The starting design is a 74-residue minibinder with two helices, set against a mostly helical patch of guanine deaminase from Saezia sanguinis. Every structure and outcome described here is a computational prediction rather than a measurement.

Target sequence: MPLSSTDKRLLARAVELSATALALGNRPFGSVLGNAQGNILAEGQNDECTSADPTGHAEMNVIRRIAGLKPAQLKNATIYASGEPCAMCAAAIFWSGIRRVVFAASGQYFADLEGPSATLLPLPCAELMRHGSHTVEVIGPVADTGAETILQQAFPNQK

Starting binder sequence: GDEEEQLRQLERRIERVKRRLRRTIEELREAEEGGSSDEEYEKLRSPVRELSRILAKLYIEQAQLRRRIRRQRQ

Predicted structure:
Amino acid sequence: MPLSSTDKRLLARAVELSATALALGNRPFGSVLGNAQGNILAEGQNDECTSADPTGHAEMNVIRRIAGLKPAQLKNATIYASGEPCAMCAAAIFWSGIRRVVFAASGQYFADLEGPSATLLPLPCAELMRHGSHTVEVIGPVADTGAETILQQAFPNQK
Amino acid sequence: GDEEEQLRQLERRIERVKRRLRRTIEELREAEEGGSSDEEYEKLRSPVRELSRILAKLYIEQAQLRRRIRRQRQ
């Protein structure tokens, strides 16, 4: 999938934030909102454990930080996520007015790592967006970002 | 072997970076709550971003090294 150099750079930043989340004891997910010029408008990382907030997903934390951005800025922005937005985050992205999503690791990859006891909402992000009243472009999974490797660090020596 | 020693050294470096990152994030939070100047706040944000980038690279290196060690044992 051809991504711009800006897309690759900002997706890499989301992956960096996933490493920070892991180091702090949270699930390893990061997210970045960027404009077409490559400026970062907001960043977020998973903080479920450190905030004691079960909705403390990386994308939710980005969206909570978009106050003051105008609708046109959001419509022309891209949200980058180290992992595929779950159904909650996909809906929040839709409501925010953001029209483009780029994600690295699939939700299925993470579900496979967590195993049979995982709590899942297995609706793919793109499928949820197809039900919306406006188009949201969803691009992913994107290979060779390091996102899957960082996810695997949460489950060391799993065979 | 040499790779197992490399892994131990890498893990120690990861722990040092994690401790510094946690401390710097706490300083940033305190600066936000205390109403620090914009200049003081920015002095803390730059190291947090750099440590985040370093840590991501170290985790990737660790995973690669662990995979090599496992392949040698299989």

From the binder's first helix, Lys18, Leu21, Arg22 and Ile25 meet target Thr20, Ala23 and Leu24. The second helix runs from Arg49, beside target Arg13, past target Glu16 and Ala19, to Arg66, which hydrogen-bonds to target Gln153. Each mutant carries one swap in the binder and is compared with the reference, meaning the best design so far.

Q: Binder Ile60, in the second helix, rests against target Gly146 and Thr149. What does Ile60Ala do?

A: The predicted effect is strongly negative, and the mutant has no reliable placement on the target. Alanine's methyl group probably leaves empty much of the space that isoleucine fills.

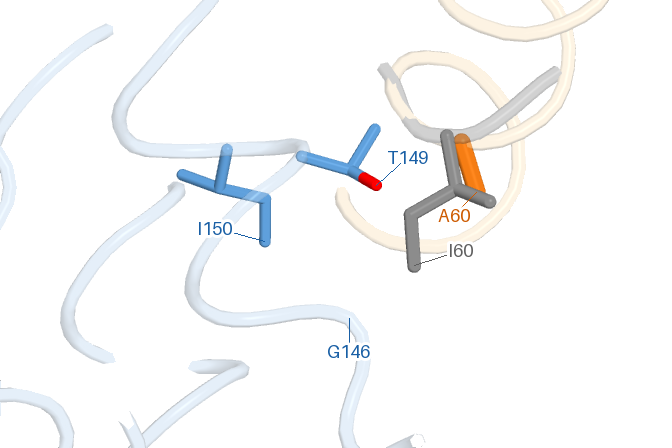
Ile60Ala superimposed on the reference pose near target Gly146, Thr149 and Ile150, with the old side chain gray, the new one orange and target residues blue. These views use one predicted model apiece and draw its polar contacts as dashes; the description keeps to bonds found in a majority of the models.

Q: Ile60Leu puts an isomer at the same spot against target Gly146 and Thr149. How does it compare?

A: It scores below the reference, and its pose is uncertain. Leucine is just as large and nonpolar but branches farther from the backbone, which suggests that shape matters here.

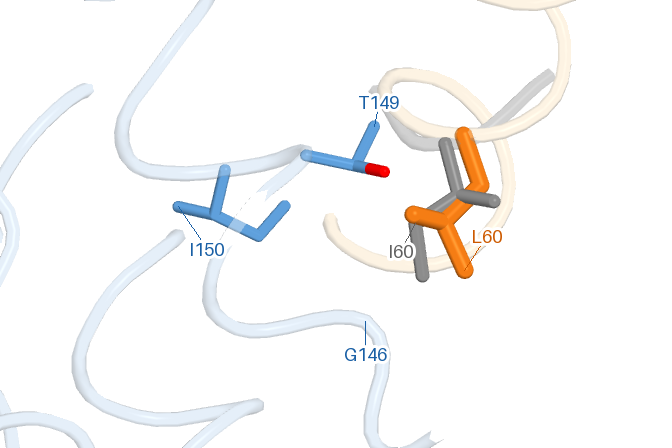
Ile60Leu beside target Gly146, Thr149 and Ile150.

Q: Binder Glu33, in the first helix, has no stable contact with the target. What follows from reversing its charge with Glu33Arg?

A: The predicted effect is neutral, so the reference stands. Arginine finds no lasting partner on the target either, which likely explains why the charge matters so little.

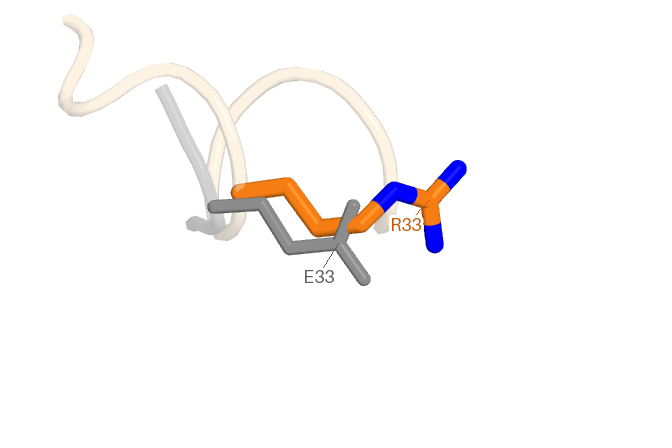
Glu33Arg, with no target residue near enough to draw.

Q: Binder Leu21, in the first helix, lies against target Thr20. How does Leu21Ala fare?

A: It outperforms the reference in silico and takes its place. Ala21 has no steady hold on the target, but binder Arg22 now leans on target Leu24 and binder Ser52 on target Glu16, while binder Ile60 loses touch with target Gly146. Removing bulk may let the helices settle a little differently.

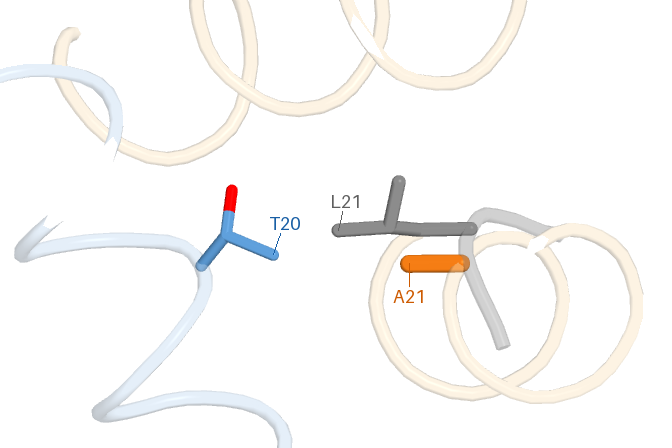
Leu21Ala next to target Thr20.

Q: Binder Arg29, in the first helix, does not consistently touch the target. What comes of Arg29Lys?

A: The mutant scores about level with the reference and is not kept. Lysine preserves the positive charge and likewise makes no regular contact.

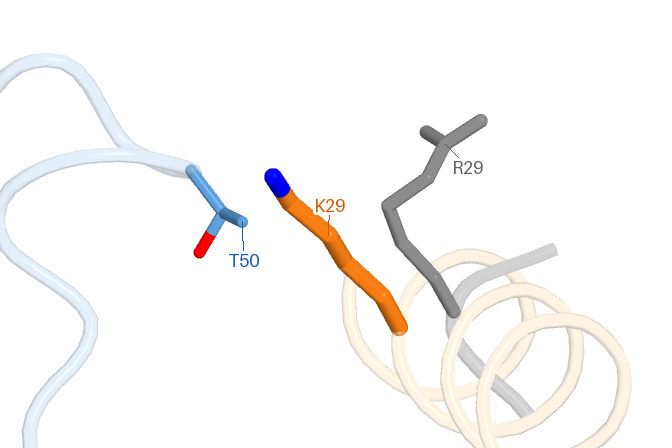
Arg29Lys with target Thr50.

Q: Binder Arg20, also in the first helix, has no steady target partner. What about Arg20Lys?

A: The prediction is essentially unchanged, and arginine stays. Lys20 also remains out of the interface, where either long, basic side chain seems to serve.

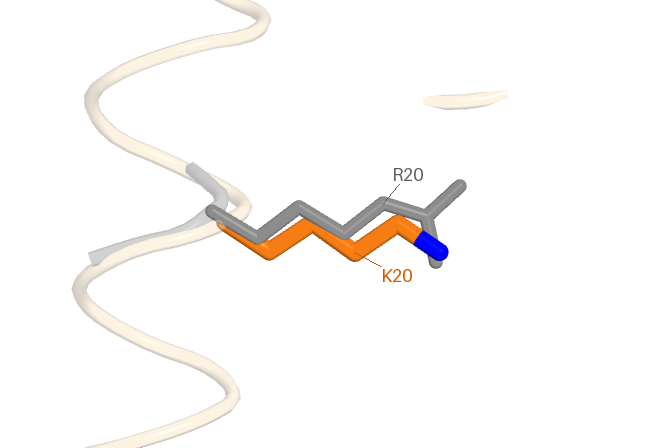
Arg20Lys, with no target residue in drawing range.

Q: Binder Ala63, in the second helix, only grazes target Thr149 and Gln153. What is the effect of Ala63Gly?

A: The predicted effect is strongly positive, and this mutant, which retains Leu21Ala, becomes the reference. Gly63 still just brushes the same residues, but binder Ile60 regains its contact with target Gly146. Glycine usually costs helix stability, so the gain plausibly comes from a closer approach once the methyl group is gone.

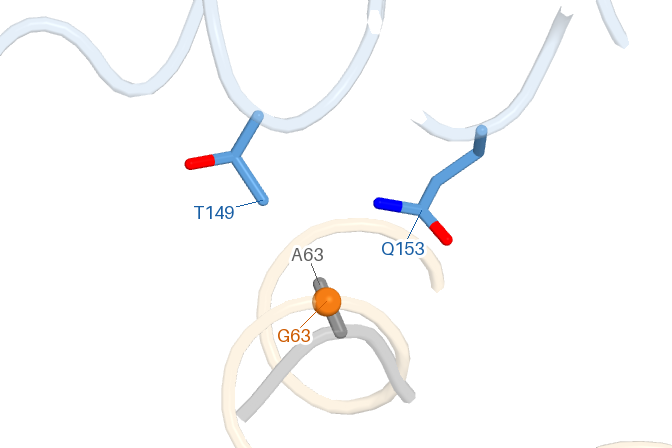
Ala63Gly facing target Thr149 and Gln153.

Q: Binder Tyr59, in the second helix, now sits against target Ala19, Leu22, Ala23 and Gln153. How does Tyr59Arg perform?

A: It underperforms badly in silico and yields no trustworthy pose. This patch is largely nonpolar, and a flexible, charged side chain is probably a poor substitute for a flat ring covering it.

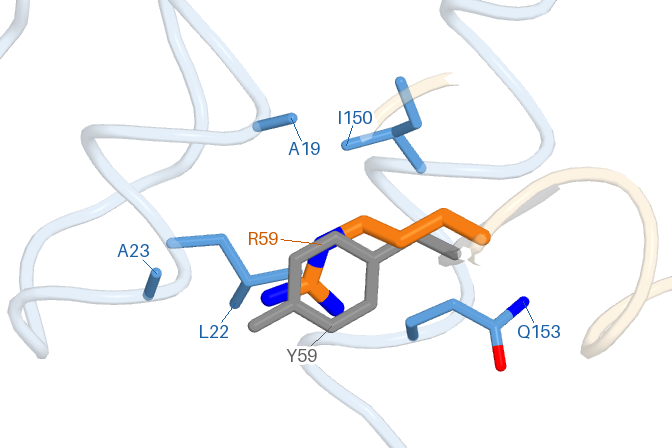
Tyr59Arg superimposed on the reference pose among target Ala19, Leu22, Ala23, Ile150 and Gln153.

Q: Binder Ala56, in the second helix, touches the acidic target residue Glu16. What happens with Ala56Lys?

A: The mutant scores far below the reference. Lysine presses on target Val15, Glu16 and Ile150 without forming a salt bridge, and binder Ile60 loses the contact it has in the reference with target Ile150. The long side chain appears to crowd a tight space and displace its neighbour.

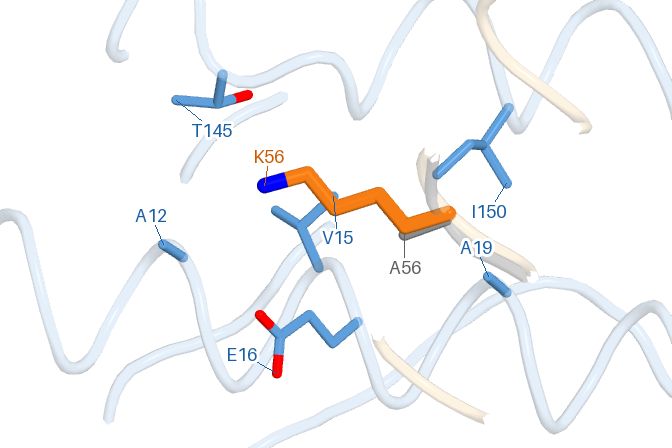
Ala56Lys amid target residues including Val15, Glu16, Ala19 and Ile150.

Q: In the current reference, binder Ile60 nestles against target Gly146 and Ile150. What does Ile60Phe bring?

A: The predicted effect is sharply negative, with no dependable binding arrangement. A rigid ring may be too bulky here. Together with the alanine and leucine mutants, this points to a need for a particular fit.

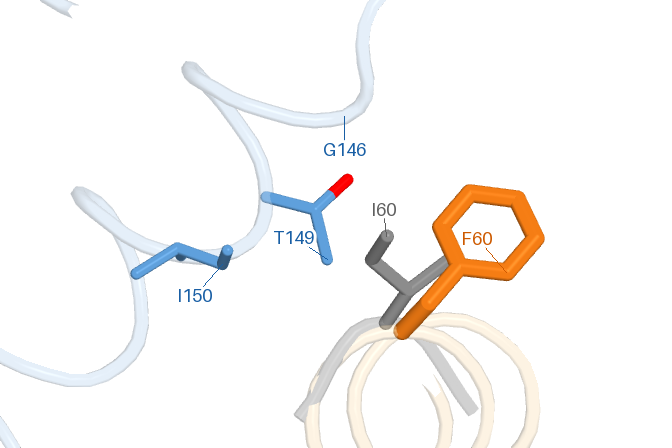
Ile60Phe near target Gly146, Thr149 and Ile150.

Q: Binder Arg49, in the second helix, lies against target Arg13, bringing like charges together. How does Arg49Asn compare?

A: It scores about the same, so the reference is unchanged. Asparagine keeps contact with target Arg13 and adds a hydrogen bond to it. Since removing the like charge brings no clear gain, the repulsion may cost little to begin with.

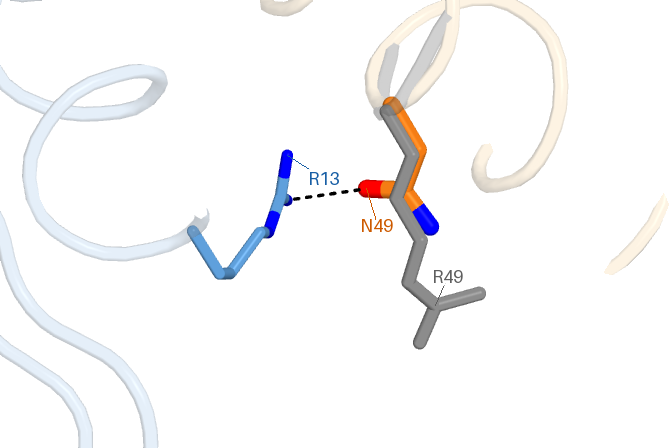
Arg49Asn beside target Arg13.

Q: Arg49Ser puts a smaller polar residue where binder Arg49 meets target Arg13. What is the result?

A: The predicted effect is again neutral, and the swap is dropped. Ser49 hydrogen-bonds to target Arg13, including through backbone, but salt bridges from binder Arg45 to target Glu43 and from binder Arg53 to target Glu16 disappear. The gains and losses may cancel.

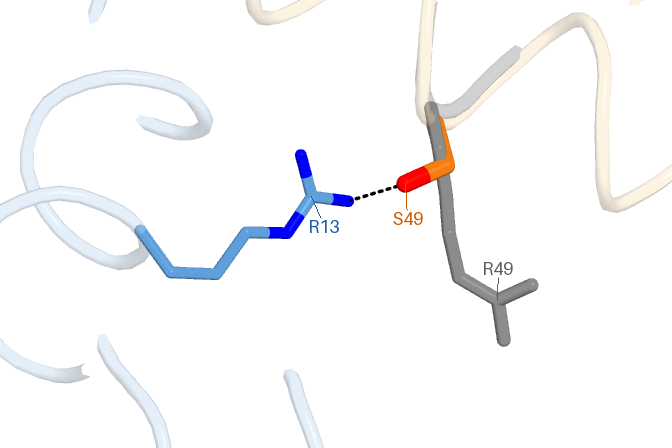
Arg49Ser beside target Arg13.

Q: Binder Ser52, in the second helix, touches target Glu16 and hydrogen-bonds to target Thr20. What does Ser52Asp do?

A: It falls far below the reference in silico, and no convincing pose emerges. Aspartate would put a larger, negatively charged group close to target Glu16, so both repulsion and crowding are likely.

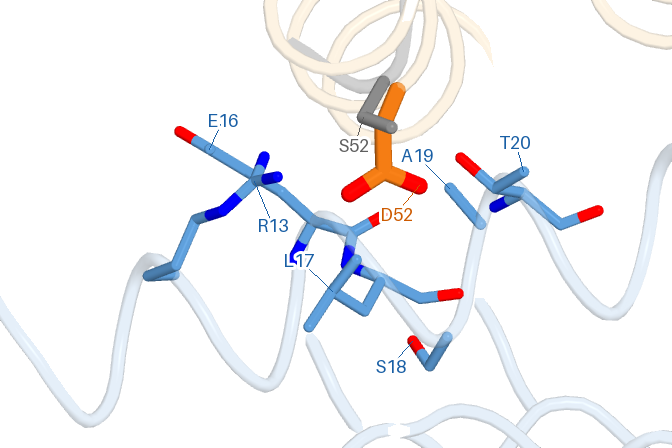
Ser52Asp superimposed on the reference pose near target residues including Glu16, Ala19 and Thr20.

Q: Arg49Val places a nonpolar residue where binder Arg49 contacts target Arg13. How does it fare?

A: The mutant scores far below the reference and cannot be placed with confidence. Arginine, asparagine and serine all have polar side chains, whereas valine offers no hydrogen-bonding group beside the charged Arg13. Its branching next to the backbone may also suit this stretch of helix poorly.

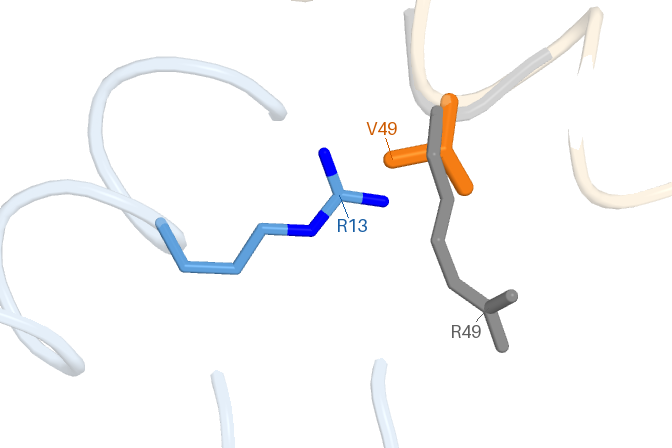
Arg49Val superimposed on the reference pose next to target Arg13.

Q: Ile60Lys changes the binder residue that rests on target Gly146 and Ile150. What is the outcome?

A: It underperforms by a wide margin in silico, leaving the pose unresolved. Lysine lacks isoleucine's compact, branched shape and would bring a charge into nonpolar surroundings, either of which could spoil the fit.

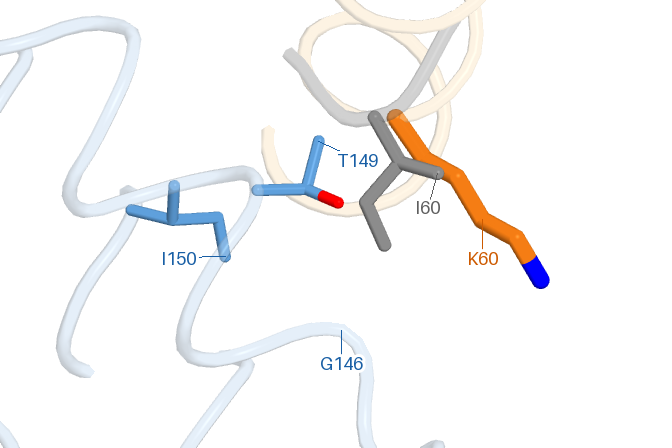
Ile60Lys near target Gly146, Thr149 and Ile150.

Q: Binder Gly63 lightly brushes target Thr149 and Gln153. What follows from Gly63Val?

A: The predicted effect is heavily negative. Valine makes fuller contact with both residues, while binder Ile60 shifts onto target Thr149 and off Gly146. Glycine beats both alanine and valine here, so a side chain seems to act as a wedge, even when it adds contacts of its own.

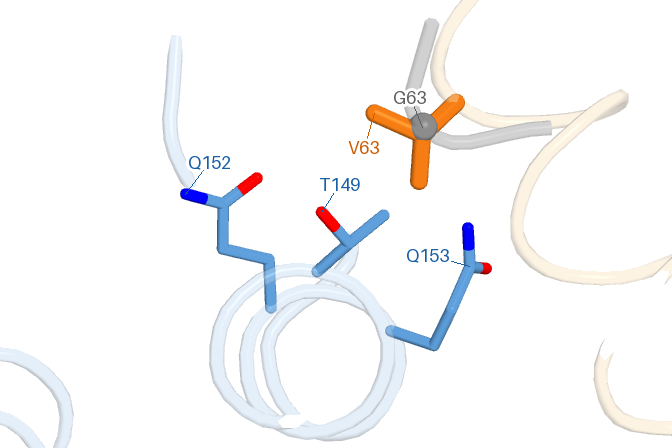
Gly63Val facing target Thr149, Gln152 and Gln153.

Q: Binder Tyr41, in the second helix, makes no lasting contact with the target. How does Tyr41Val perform?

A: It scores above the reference and replaces it. Val41 does not engage the target either, and the salt bridge from binder Arg45 to target Glu43 is lost. The contacts do not explain this improvement.

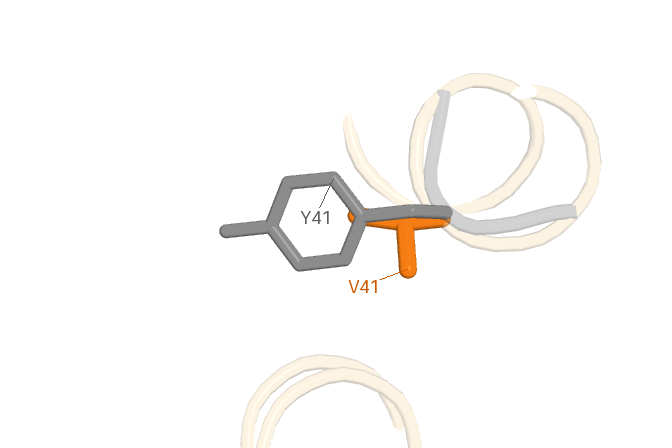
Tyr41Val, with no target residue close enough to show.

The best design overall is therefore Leu21Ala+Tyr41Val+Ala63Gly. It scores far above the starting design, and its interface is predicted with confidence.

Final binder sequence: GDEEEQLRQLERRIERVKRRARRTIEELREAEEGGSSDEEVEKLRSPVRELSRILAKLYIEQGQLRRRIRRQRQ

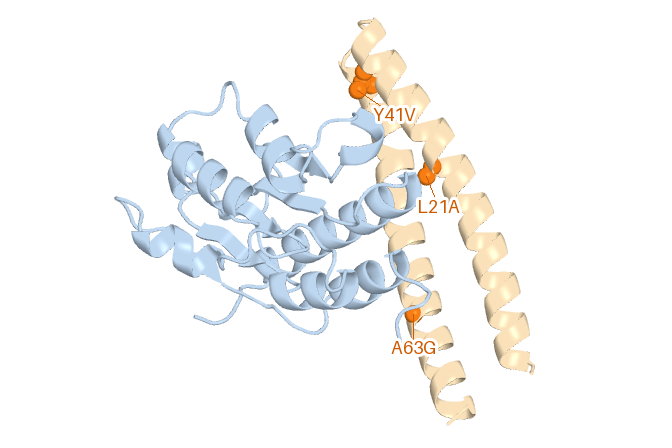
The whole final complex, with the target pale blue, the binder pale orange and side chains that differ from the start shown as orange spheres.

For this target, the predictions favor a helix that lies close to the surface, with large side chains only where they fit. Binder position 59 suits an aromatic ring, Tyr, across target Ala19, Leu22, Ala23 and Gln153. Position 60 prefers Ile, against target Gly146 and Ile150, over every replacement tried. Around them, small residues are favored: Ser52 to hydrogen-bond to target Thr20, Ala56 by target Glu16, Gly63 opposite target Thr149 and Gln153, and Ala21 on the first helix. Position 49, beside target Arg13, accepts the polar residues Arg, Asn and Ser. Val is favored over Tyr at 41, for unclear reasons.

Other modelled contacts in the final design go untested by swaps. Binder Lys18, Arg22, Ile25 and Leu55 cover target Ala23 and Leu24, binder Arg53 forms a salt bridge with target Glu16, and binder Arg66 and Arg67 hydrogen-bond to target Gln153 and Gln152, respectively.

The predictions argue against adding bulk at binder positions 56 and 63, putting charged residues at 52, 56, 59 or 60, and using valine at 49.